# Fitting a nanobody to a helix-and-strand surface of acylphosphatase

This site on Lactobacillus acylphosphatase poses a problem of mixed chemistry. Its helices and strands place hydrophobic side chains among acidic and basic ones, so a binder must cover nonpolar surface without leaving nearby charges and backbone groups cut off from both water and a partner.

Target sequence: MQTWELLAHGVVQGVGFRWGVQMLAQKMKLPGSVRNNPDGTVTIVIQGTPTDLVKFKAELPNAVPYAQISRLDTKVLPEMEQMHSFHVLY

Starting nanobody (VHH): QVQLQESGGGLVQAGGSLRLSCAASGFPVSSYDMGWYRQAPGKEREFVAAILWGGSIVYADSVKGRFTISRDNAKNTVYLQMNSLKPEDTAVYYCAAINLRPNKRPYYWGQGTQVTVSS

The two are predicted to dock like this:
Amino acid sequence: MQTWELLAHGVVQGVGFRWGVQMLAQKMKLPGSVRNNPDGTVTIVIQGTPTDLVKFKAELPNAVPYAQISRLDTKVLPEMEQMHSFHVLY
Amino acid sequence: QVQLQESGGGLVQAGGSLRLSCAASGFPVSSYDMGWYRQAPGKEREFVAAILWGGSIVYADSVKGRFTISRDNAKNTVYLQMNSLKPEDTAVYYCAAINLRPNKRPYYWGQGTQVTVSS
């Protein structure tokens, strides 16, 4: 079980991005959260096995077809308490 | 054109070591998430290790502490050092470059290299 923080850059706000992220995470049954940042980026926190998280990151562009992801920074966070569902945060 | 060529596979006794190489052409390895996957007979292809373009490294739990992924940007090559090998590590090992562009395949794959670990 790992927790990743993904920081999405590009045209990622106002384009249904958080909805697409939620749908992918729910399809894969991965807990976490997604939030728009004041600087126009989007932060995704996602938990799962390394296998699931690599797959989630690879499939994310297809799940958000109206976004233009120019960069997707990944940070593997220290061990964290297991989350139980996926939330869109404001 | 993206091409990935694995090498370094072979037959080894349990407890032994192998170093796999993945030479890439058509793109710089520093610009992609690079990974190793494996497929044993009768099983699905499974994740082994990745080195993300930002430098972060991740491993499957089954290989953590025994395998090391690295890259050499000057040689455009990714490596998998496999130590303390077990018969359960027997598989075809594939190098992958992970594509984040819409409308394209998520992965580019090499042809694979066979690793056989005898007991």
């Amino acid at each position: 079980m790992q927790t990743w923080e993904l920081l999405a850059h590009g045209v990622v706000q106002g384009v249904g991005f958080r909805w697409g992220v939620q749908m992918l995470a729910q399809k894969m049954k991965l807990p976490g959260s997604v939030r728009n940042n004041p600087d126009g980026t989007v932060t995704i926190v996602i938990q799962g096995t390394p296998t699931d998280l690599v797959k989630f990151k690879a499939e994310l562009p297809n799940a958000v077809p109206y976004a233009q992801i120019s960069r997707l920074d990944t940070k593997v966070l220290p061990e964290m308490e297991q989350m139980h569902s996926f939330h869109v945060l404001y | 054109q993206v091409q990935l060529q694995e090498s370094g596979g072979g037959l080894v006794q349990a407890g032994g070591s192998l170093r796999l190489s993945c030479a890439a052409s058509g793109f710089p390895v520093s610009s992609y998430d690079m990974g190793w996957y494996r497929q044993a007979p009768g099983k699905e292809r499974e994740f082994v290790a990745a080195i993300l373009w930002g430098g972060s490294i991740v491993y499957a739990d089954s290989v953590k502490g025994r395998f090391t992924i690295s890259r050499d940007n000057a040689k455009n090559t990714v490596y998998l050092q496999m130590n303390s090998l077990k018969p359960e590590d027997t598989a075809v090992y594939y190098c992958a470059a992970i594509n984040l562009r819409p409308n394209k395949r998520p992965y580019y794959w090499g042809q694979g290299t066979q690793v056989t670990v005898s007991s």

All structures and binding changes here are computed predictions, not measurements. Numbering runs sequentially along each chain, with no antibody scheme. Each trial mutates the incumbent, the best design so far, and is compared with it. Target residues are labelled as such, and all others are the binder's.

## 1. D33S

D33 in CDR1 forms a salt bridge with K57 on a target helix. With D33S on the binder, predicted binding is far down against the starting design, which remains the incumbent.

The variant cannot be placed reliably on the target. Serine is neutral and shorter than aspartate, so the likely cost is the loss of a charged partner for the lysine.

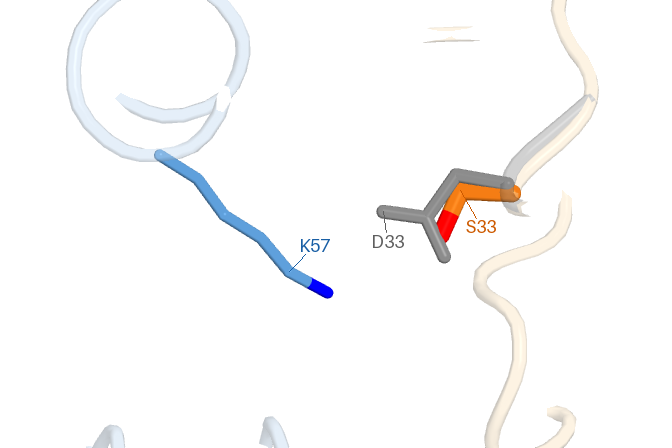
D33S is laid onto the earlier design's pose beside target K57, with the old side chain gray, the new one orange and the target residue blue. Only one of the repeated predictions is pictured each time, with dashes for its possible hydrogen bonds; the discussion ignores those that don't recur across predictions.

## 2. Y107F

Y107 in CDR3 rests against target A58, on the same helix. Of the incumbent and the Y107F variant, the better predicted binder is the incumbent.

No dependable pose emerges for the variant. Phenylalanine keeps the ring and drops only the hydroxyl, which suggests that this group is useful, although the contacts do not show how.

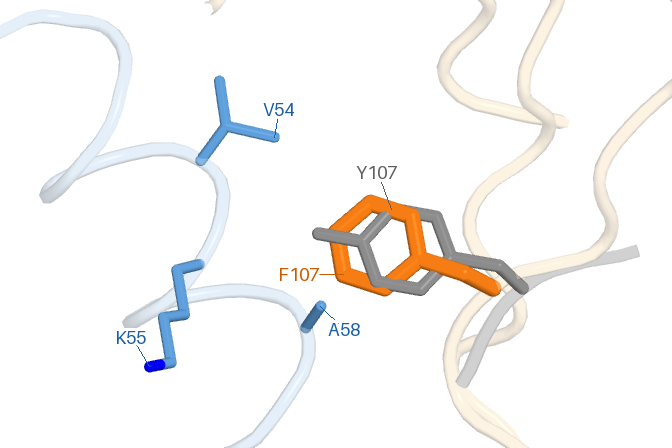
Y107F is shown with target V54, K55 and A58.

## 3. G54E

G54 in CDR2 has no side chain and no consistent contact with the target. G54E pushes predicted binding sharply upward, and the variant becomes the incumbent.

E54 lies against target strand residues D73 and T74 and hydrogen-bonds to the latter's backbone. Elsewhere, P102 meets target P61, while Y107 eases away from target A58. The new grip on the strand probably outweighs any repulsion from bringing a carboxylate close to target D73.

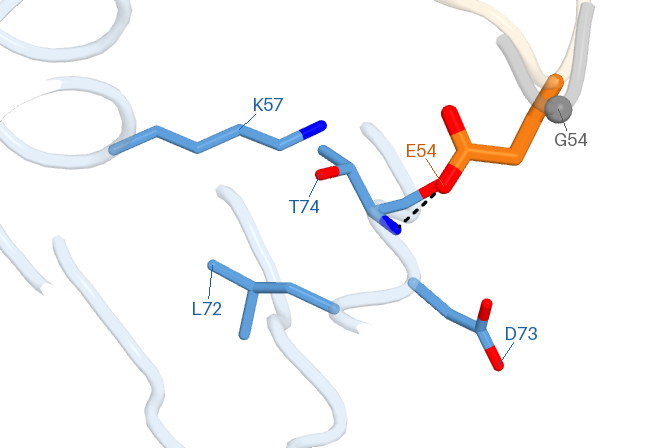
G54E is shown with target K57, L72, D73 and T74.

## 4. L52Q+V58Q+P102V

In CDR2, L52 contacts target W4 and T74, and V58 also leans on that tryptophan. P102 in CDR3 sits against target P61. The modelled interaction between the target and the L52Q+V58Q+P102V variant suffers badly, and all three mutations are dropped.

The variant has no trustworthy pose. Two polar amides may be poor company for the target's indole ring, and removing a proline may loosen CDR3, but these effects cannot be separated here.

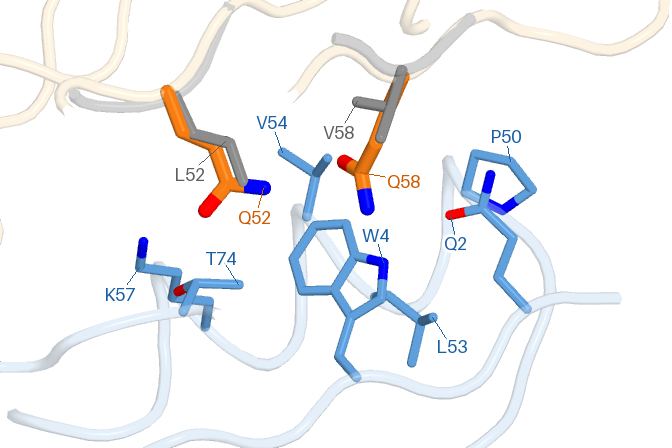
V58Q and L52Q are laid onto the earlier design's pose near target W4, V54, K57 and T74.

## 5. E54D

E54 touches target D73 and T74 and bonds to the strand backbone. E54D keeps its charge but removes one methylene. The variant loses predicted affinity, so glutamate stays.

D54 only grazes target T74, and the hydrogen bond is gone. Negative charge alone appears insufficient here: the side chain probably needs the length to reach the strand and lie along it.

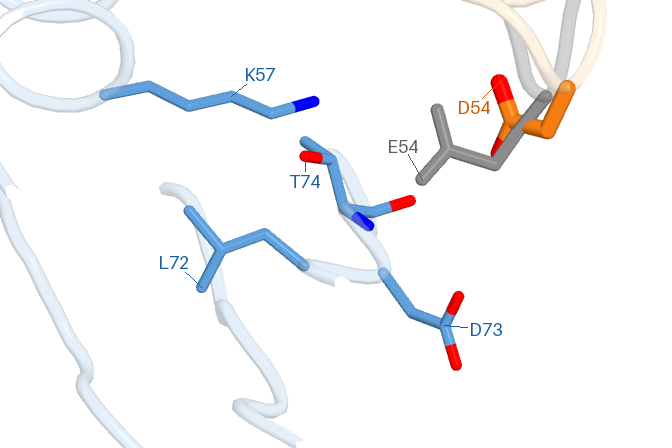
E54D is shown with target K57, L72, D73 and T74.

## 6. S56V+V58Y+Y107F

S56 in CDR2 brushes target V76, V58 contacts target W4, and Y107 now only skims target A58. With S56V+V58Y+Y107F, computed binding falls far below that of the incumbent, which stands.

The complex is too uncertain to read contacts from. Y107F is unfavorable alone in trial 2, and a tyrosine at 58 may crowd the tryptophan, but no single mutation can be assigned the loss.

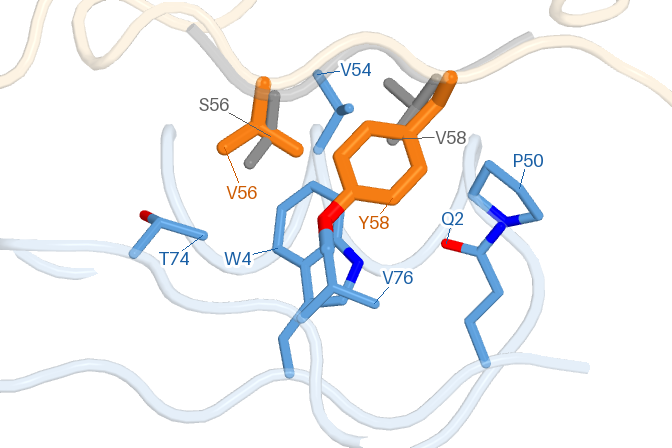
V58Y and S56V are shown with target residues including W4, T74 and V76.

## 7. K104Q

K104 in CDR3 makes glancing contact with target N62. Between the incumbent and the K104Q variant, the better predicted binder is the variant, which carries G54E+K104Q forward.

Q104 forms a backbone hydrogen bond to target N62. Other contacts shift too: I98 meets target K57, L100 reaches target L72, P102 moves from target P61 to P65, and F47 leaves target P50. Since the new bond uses the main chain, replacing the charge with a neutral amide may help indirectly, by changing how the loop settles.

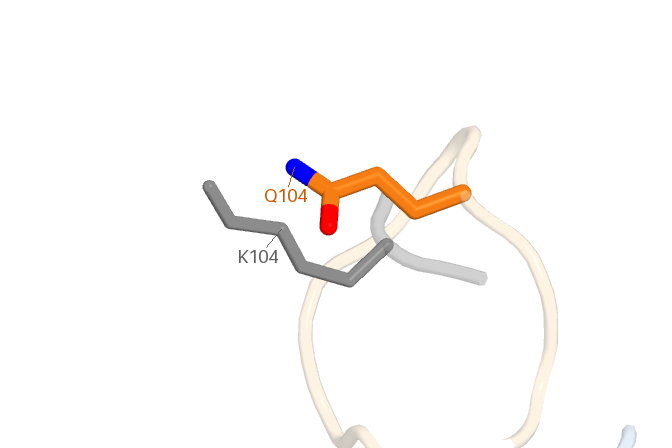
K104Q is shown with no target residue close enough to be drawn.

## 8. N103R

N103 in CDR3 also makes a backbone hydrogen bond to target N62. N103R, which adds length and positive charge, pushes predicted binding downward and is not kept.

R103 retains the bond and adds contact with target P65. F47 regains target P50, while I98 loses target K57. These exchanges do not clearly explain the decline, and they caution against reading an added contact as a gain.

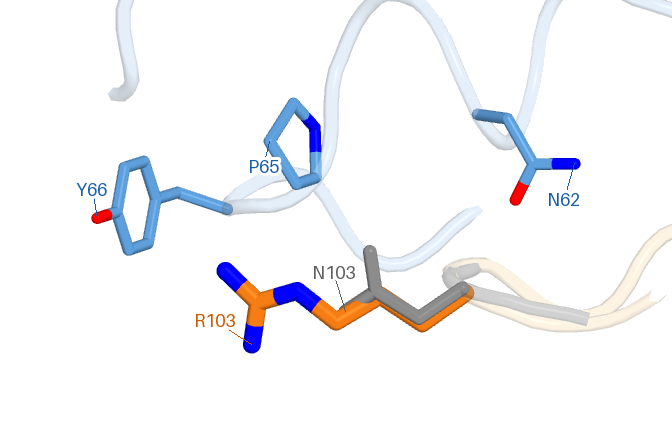
N103R is shown with target N62, P65 and Y66.

## 9. D33I+I98P+L100Q

D33 pairs with target K57, I98 in CDR3 lies against the same lysine, and L100 contacts target P61 and L72. The predicted interaction with the D33I+I98P+L100Q variant suffers heavily, leaving the incumbent in place.

No convincing bound arrangement appears. Each mutation is a plausible cause: isoleucine cannot form the salt bridge, proline restricts the loop backbone, and glutamine puts a polar group against nonpolar partners.

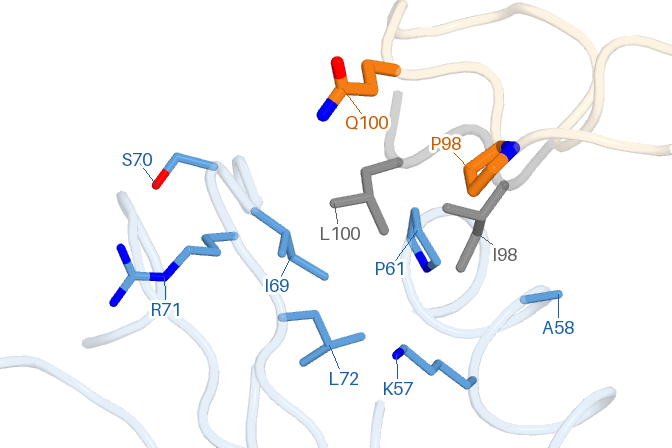
L100Q and I98P are laid onto the earlier design's pose near target K57, A58, P61 and L72.

## 10. W53R+E54N+N103I

W53 in CDR2 lies over target R71 and D73, E54 holds target D73 and T74, and N103 bonds to target N62. The W53R+E54N+N103I variant loses predicted affinity and is set aside.

R53 forms a salt bridge with target D73 but sits near the like charge of target R71. N54 keeps the backbone bond to target T74 without the packing, and I103 has no lasting contact. N99 gains bonds to the backbone of target K57 and A58, while I98 and L100 lose their packing. The new polar contacts may not repay the lost packing, though no mutation is isolated.

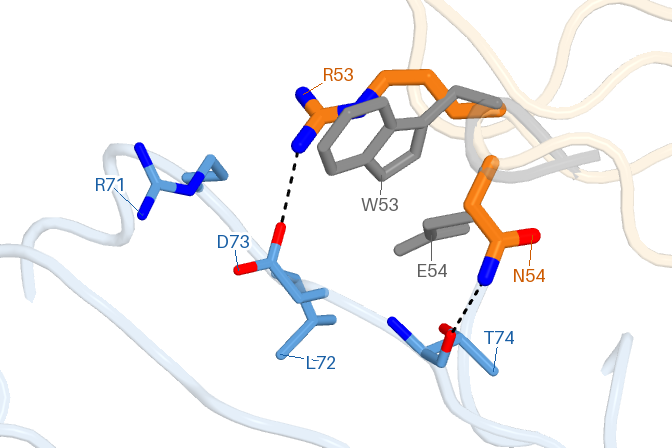
W53R and E54N are shown with target R71, L72, D73 and T74.

## 11. V58W

V58 sets a small, branched side chain against target W4. With V58W alone, predicted binding is far down against the incumbent, and valine stays.

The variant finds no reliable pose. Tryptophan is hydrophobic but much larger, so crowding is the likely problem. Together with the losing combinations that contain glutamine or tyrosine here, this suggests a position suited to something both compact and nonpolar.

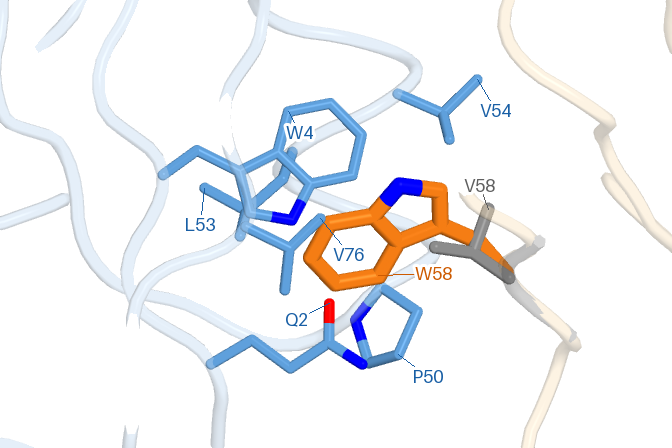
V58W is laid onto the earlier design's pose near target W4, P50, L53 and V54.

## 12. P106A

P106 in CDR3 sits against target A58. Of the incumbent and the P106A variant, the incumbent is expected to bind better and is retained.

A106 still touches target A58, but the loop's other contacts move. L100 trades target P61 for K57, I98 loses that lysine, and P102 returns from target P65 to P61. The proline ring may matter chiefly for holding the shape of CDR3.

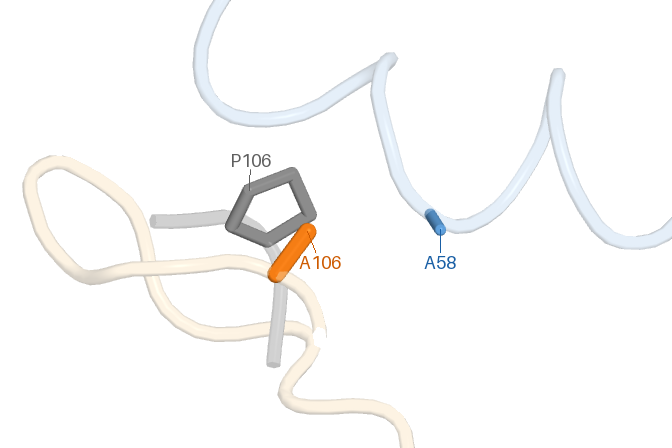
P106A is shown beside target A58.

## 13. N99S

N99 in CDR3 only brushes target P61. N99S pushes computed binding downward, so the incumbent is unchanged.

S99 has no persistent target contact. As with P106A, I98 leaves target K57, P102 shifts from target P65 to P61, and F47 regains target P50. Direct contacts at 99 explain little, and an effect on loop conformation is possible.

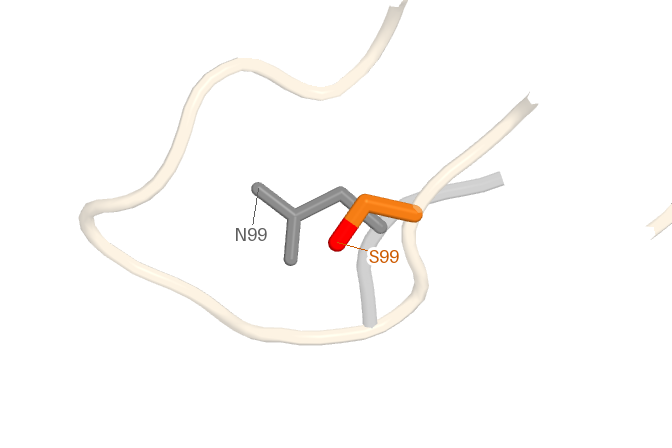
N99S is shown with no target residue near enough to be drawn.

## 14. L52I+L100V+Q104Y

L52 contacts target T74, L100 spans target P61 and L72, and Q104 makes its backbone bond to target N62. The modelled interaction with the L52I+L100V+Q104Y variant suffers greatly, and none of the mutations is kept.

Its placement is too uncertain to interpret. Isoleucine and valine branch closer to the backbone than leucine and may fit differently despite being nonpolar. The bulky tyrosine could equally be responsible.

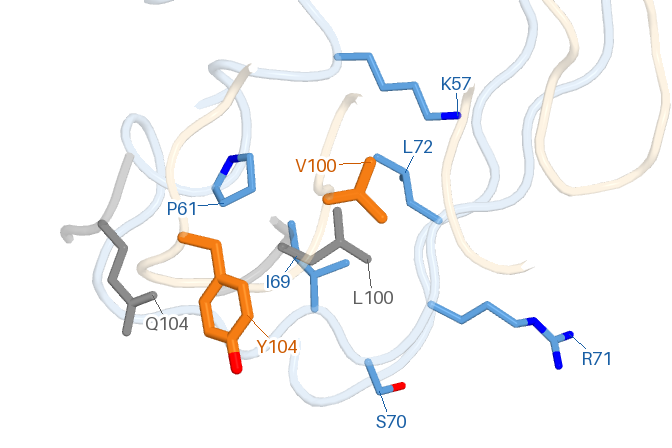
L100V and Q104Y are shown with target residues including K57, P61 and L72.

## 15. Y107F

Y107 rests on target A58 in the G54E+K104Q incumbent, a different background from that of trial 2. The Y107F variant loses predicted affinity, and tyrosine stays.

This time the contacts can be read: F107 touches target V54 and A58, while I98 loses target K57 and P102 loses target P65. Losses in two backgrounds support a role for the hydroxyl, although no target partner for it is evident.

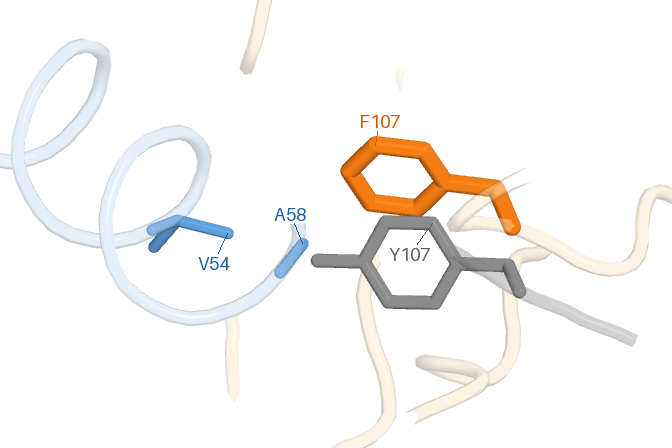
Y107F is shown with target V54 and A58.

## 16. L100Y

L100 bridges target P61 in a helix and target L72 in a strand. With L100Y on the binder, predicted binding is down against the incumbent, which keeps its place.

Y100 holds both contacts and adds target K57, but I98 loses that lysine and P102 loses target P65. The larger ring may win its extra contact by displacing neighboring parts of the loop.

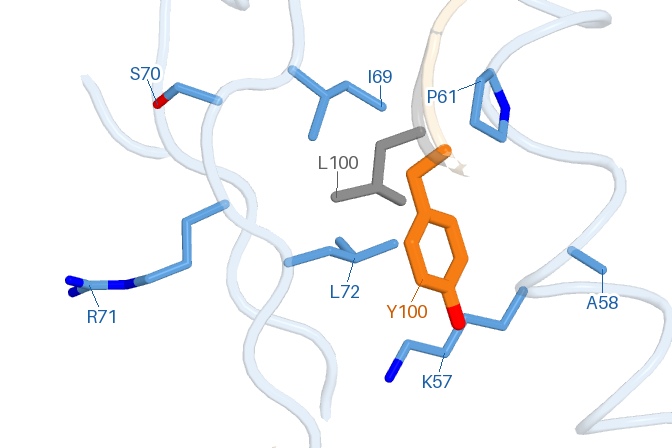
L100Y is shown with target residues including K57, P61 and L72.

## 17. S56I+N99G+N103R

S56 skims target V76, N99 skims target P61, and N103 has its backbone bond to target N62. S56I+N99G+N103R pushes predicted binding upward, and all three mutations enter the incumbent.

I56 lies against target T74, G99 has no stable contact, and R103 hydrogen-bonds to the backbone of target P61 and A67. E54 gives up packing against target D73 and gains a salt bridge with target K57. F47 and P102 regain target P50 and P61 respectively, while I98 leaves target K57 and L100 leaves target P61. Isoleucine may improve coverage of the strand and glycine may let CDR3 resettle, but this trial cannot divide the credit.

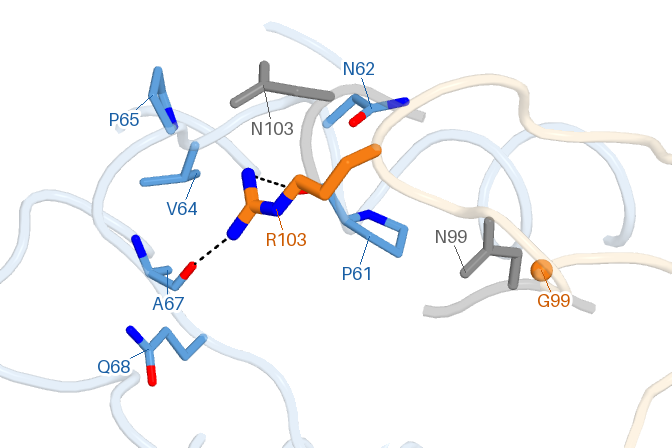
N103R and N99G are shown with target residues including P61, N62, P65 and A67.

## 18. R103N

R103 bonds to the backbone of target P61 and A67, and R103N restores the original asparagine. The variant keeps about the same predicted affinity, and the incumbent stays with arginine.

N103 only grazes target N62, and P102 loses its backbone bond to that residue. The arginine's hydrogen bonds therefore seem to bring little net benefit. The gain in trial 17 more likely comes from S56I, N99G or both.

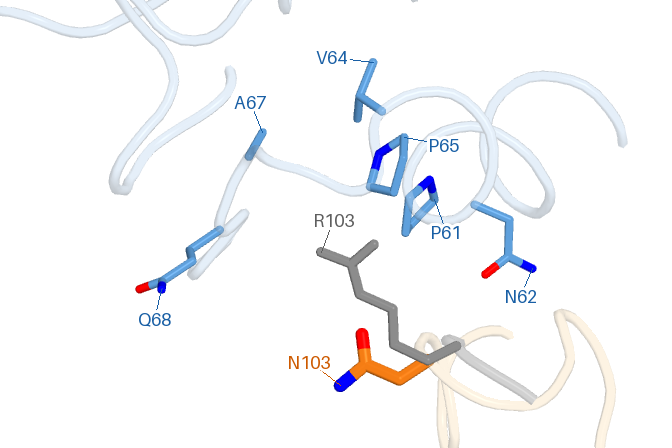
R103N is shown with target residues including P61, N62, P65 and A67.

## The resulting design and what the target wants

The best design overall comes from trial 17. It carries G54E+S56I+N99G+N103R+K104Q, has a confidently modelled interface and is predicted to bind far better than the start.

Final sequence: QVQLQESGGGLVQAGGSLRLSCAASGFPVSSYDMGWYRQAPGKEREFVAAILWEGIIVYADSVKGRFTISRDNAKNTVYLQMNSLKPEDTAVYYCAAIGLRPRQRPYYWGQGTQVTVSS

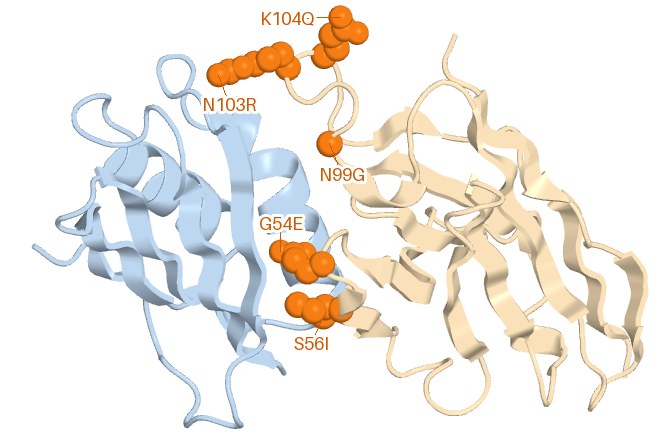
The whole final complex is shown with the target pale blue, the binder pale orange and the side chains that differ from the start as orange spheres.

The predictions favor acidic partners for target K57, supplied by D33 and E54. Position 54 also appears to need glutamate's reach to both pack against target T74 and bond to its backbone, even with target D73 nearby.

Around these charges, the favored design has closely fitted nonpolar groups: L52 and a compact V58 against target W4, L52 and I56 against target T74, and W53 over target R71. Framework F47 covers target P50, T51 and V54. Of these positions, only 58 is tested alone, so the others are less certain.

In CDR3, the predictions favor P106 and Y107 beside target A58, leucine over tyrosine at 100, and glutamine over lysine at 104. I98 contacts target A58, and P102 holds target P61 and N62. Loop shape seems to count as much as direct contact, and arginine and asparagine serve about equally at 103 in the final background.

The predictions argue against removing the charge at 33, shortening 54, adding bulk at 58 or 100, and giving up the proline at 106 or the hydroxyl at 107, even when the replacement appears to touch more of the target.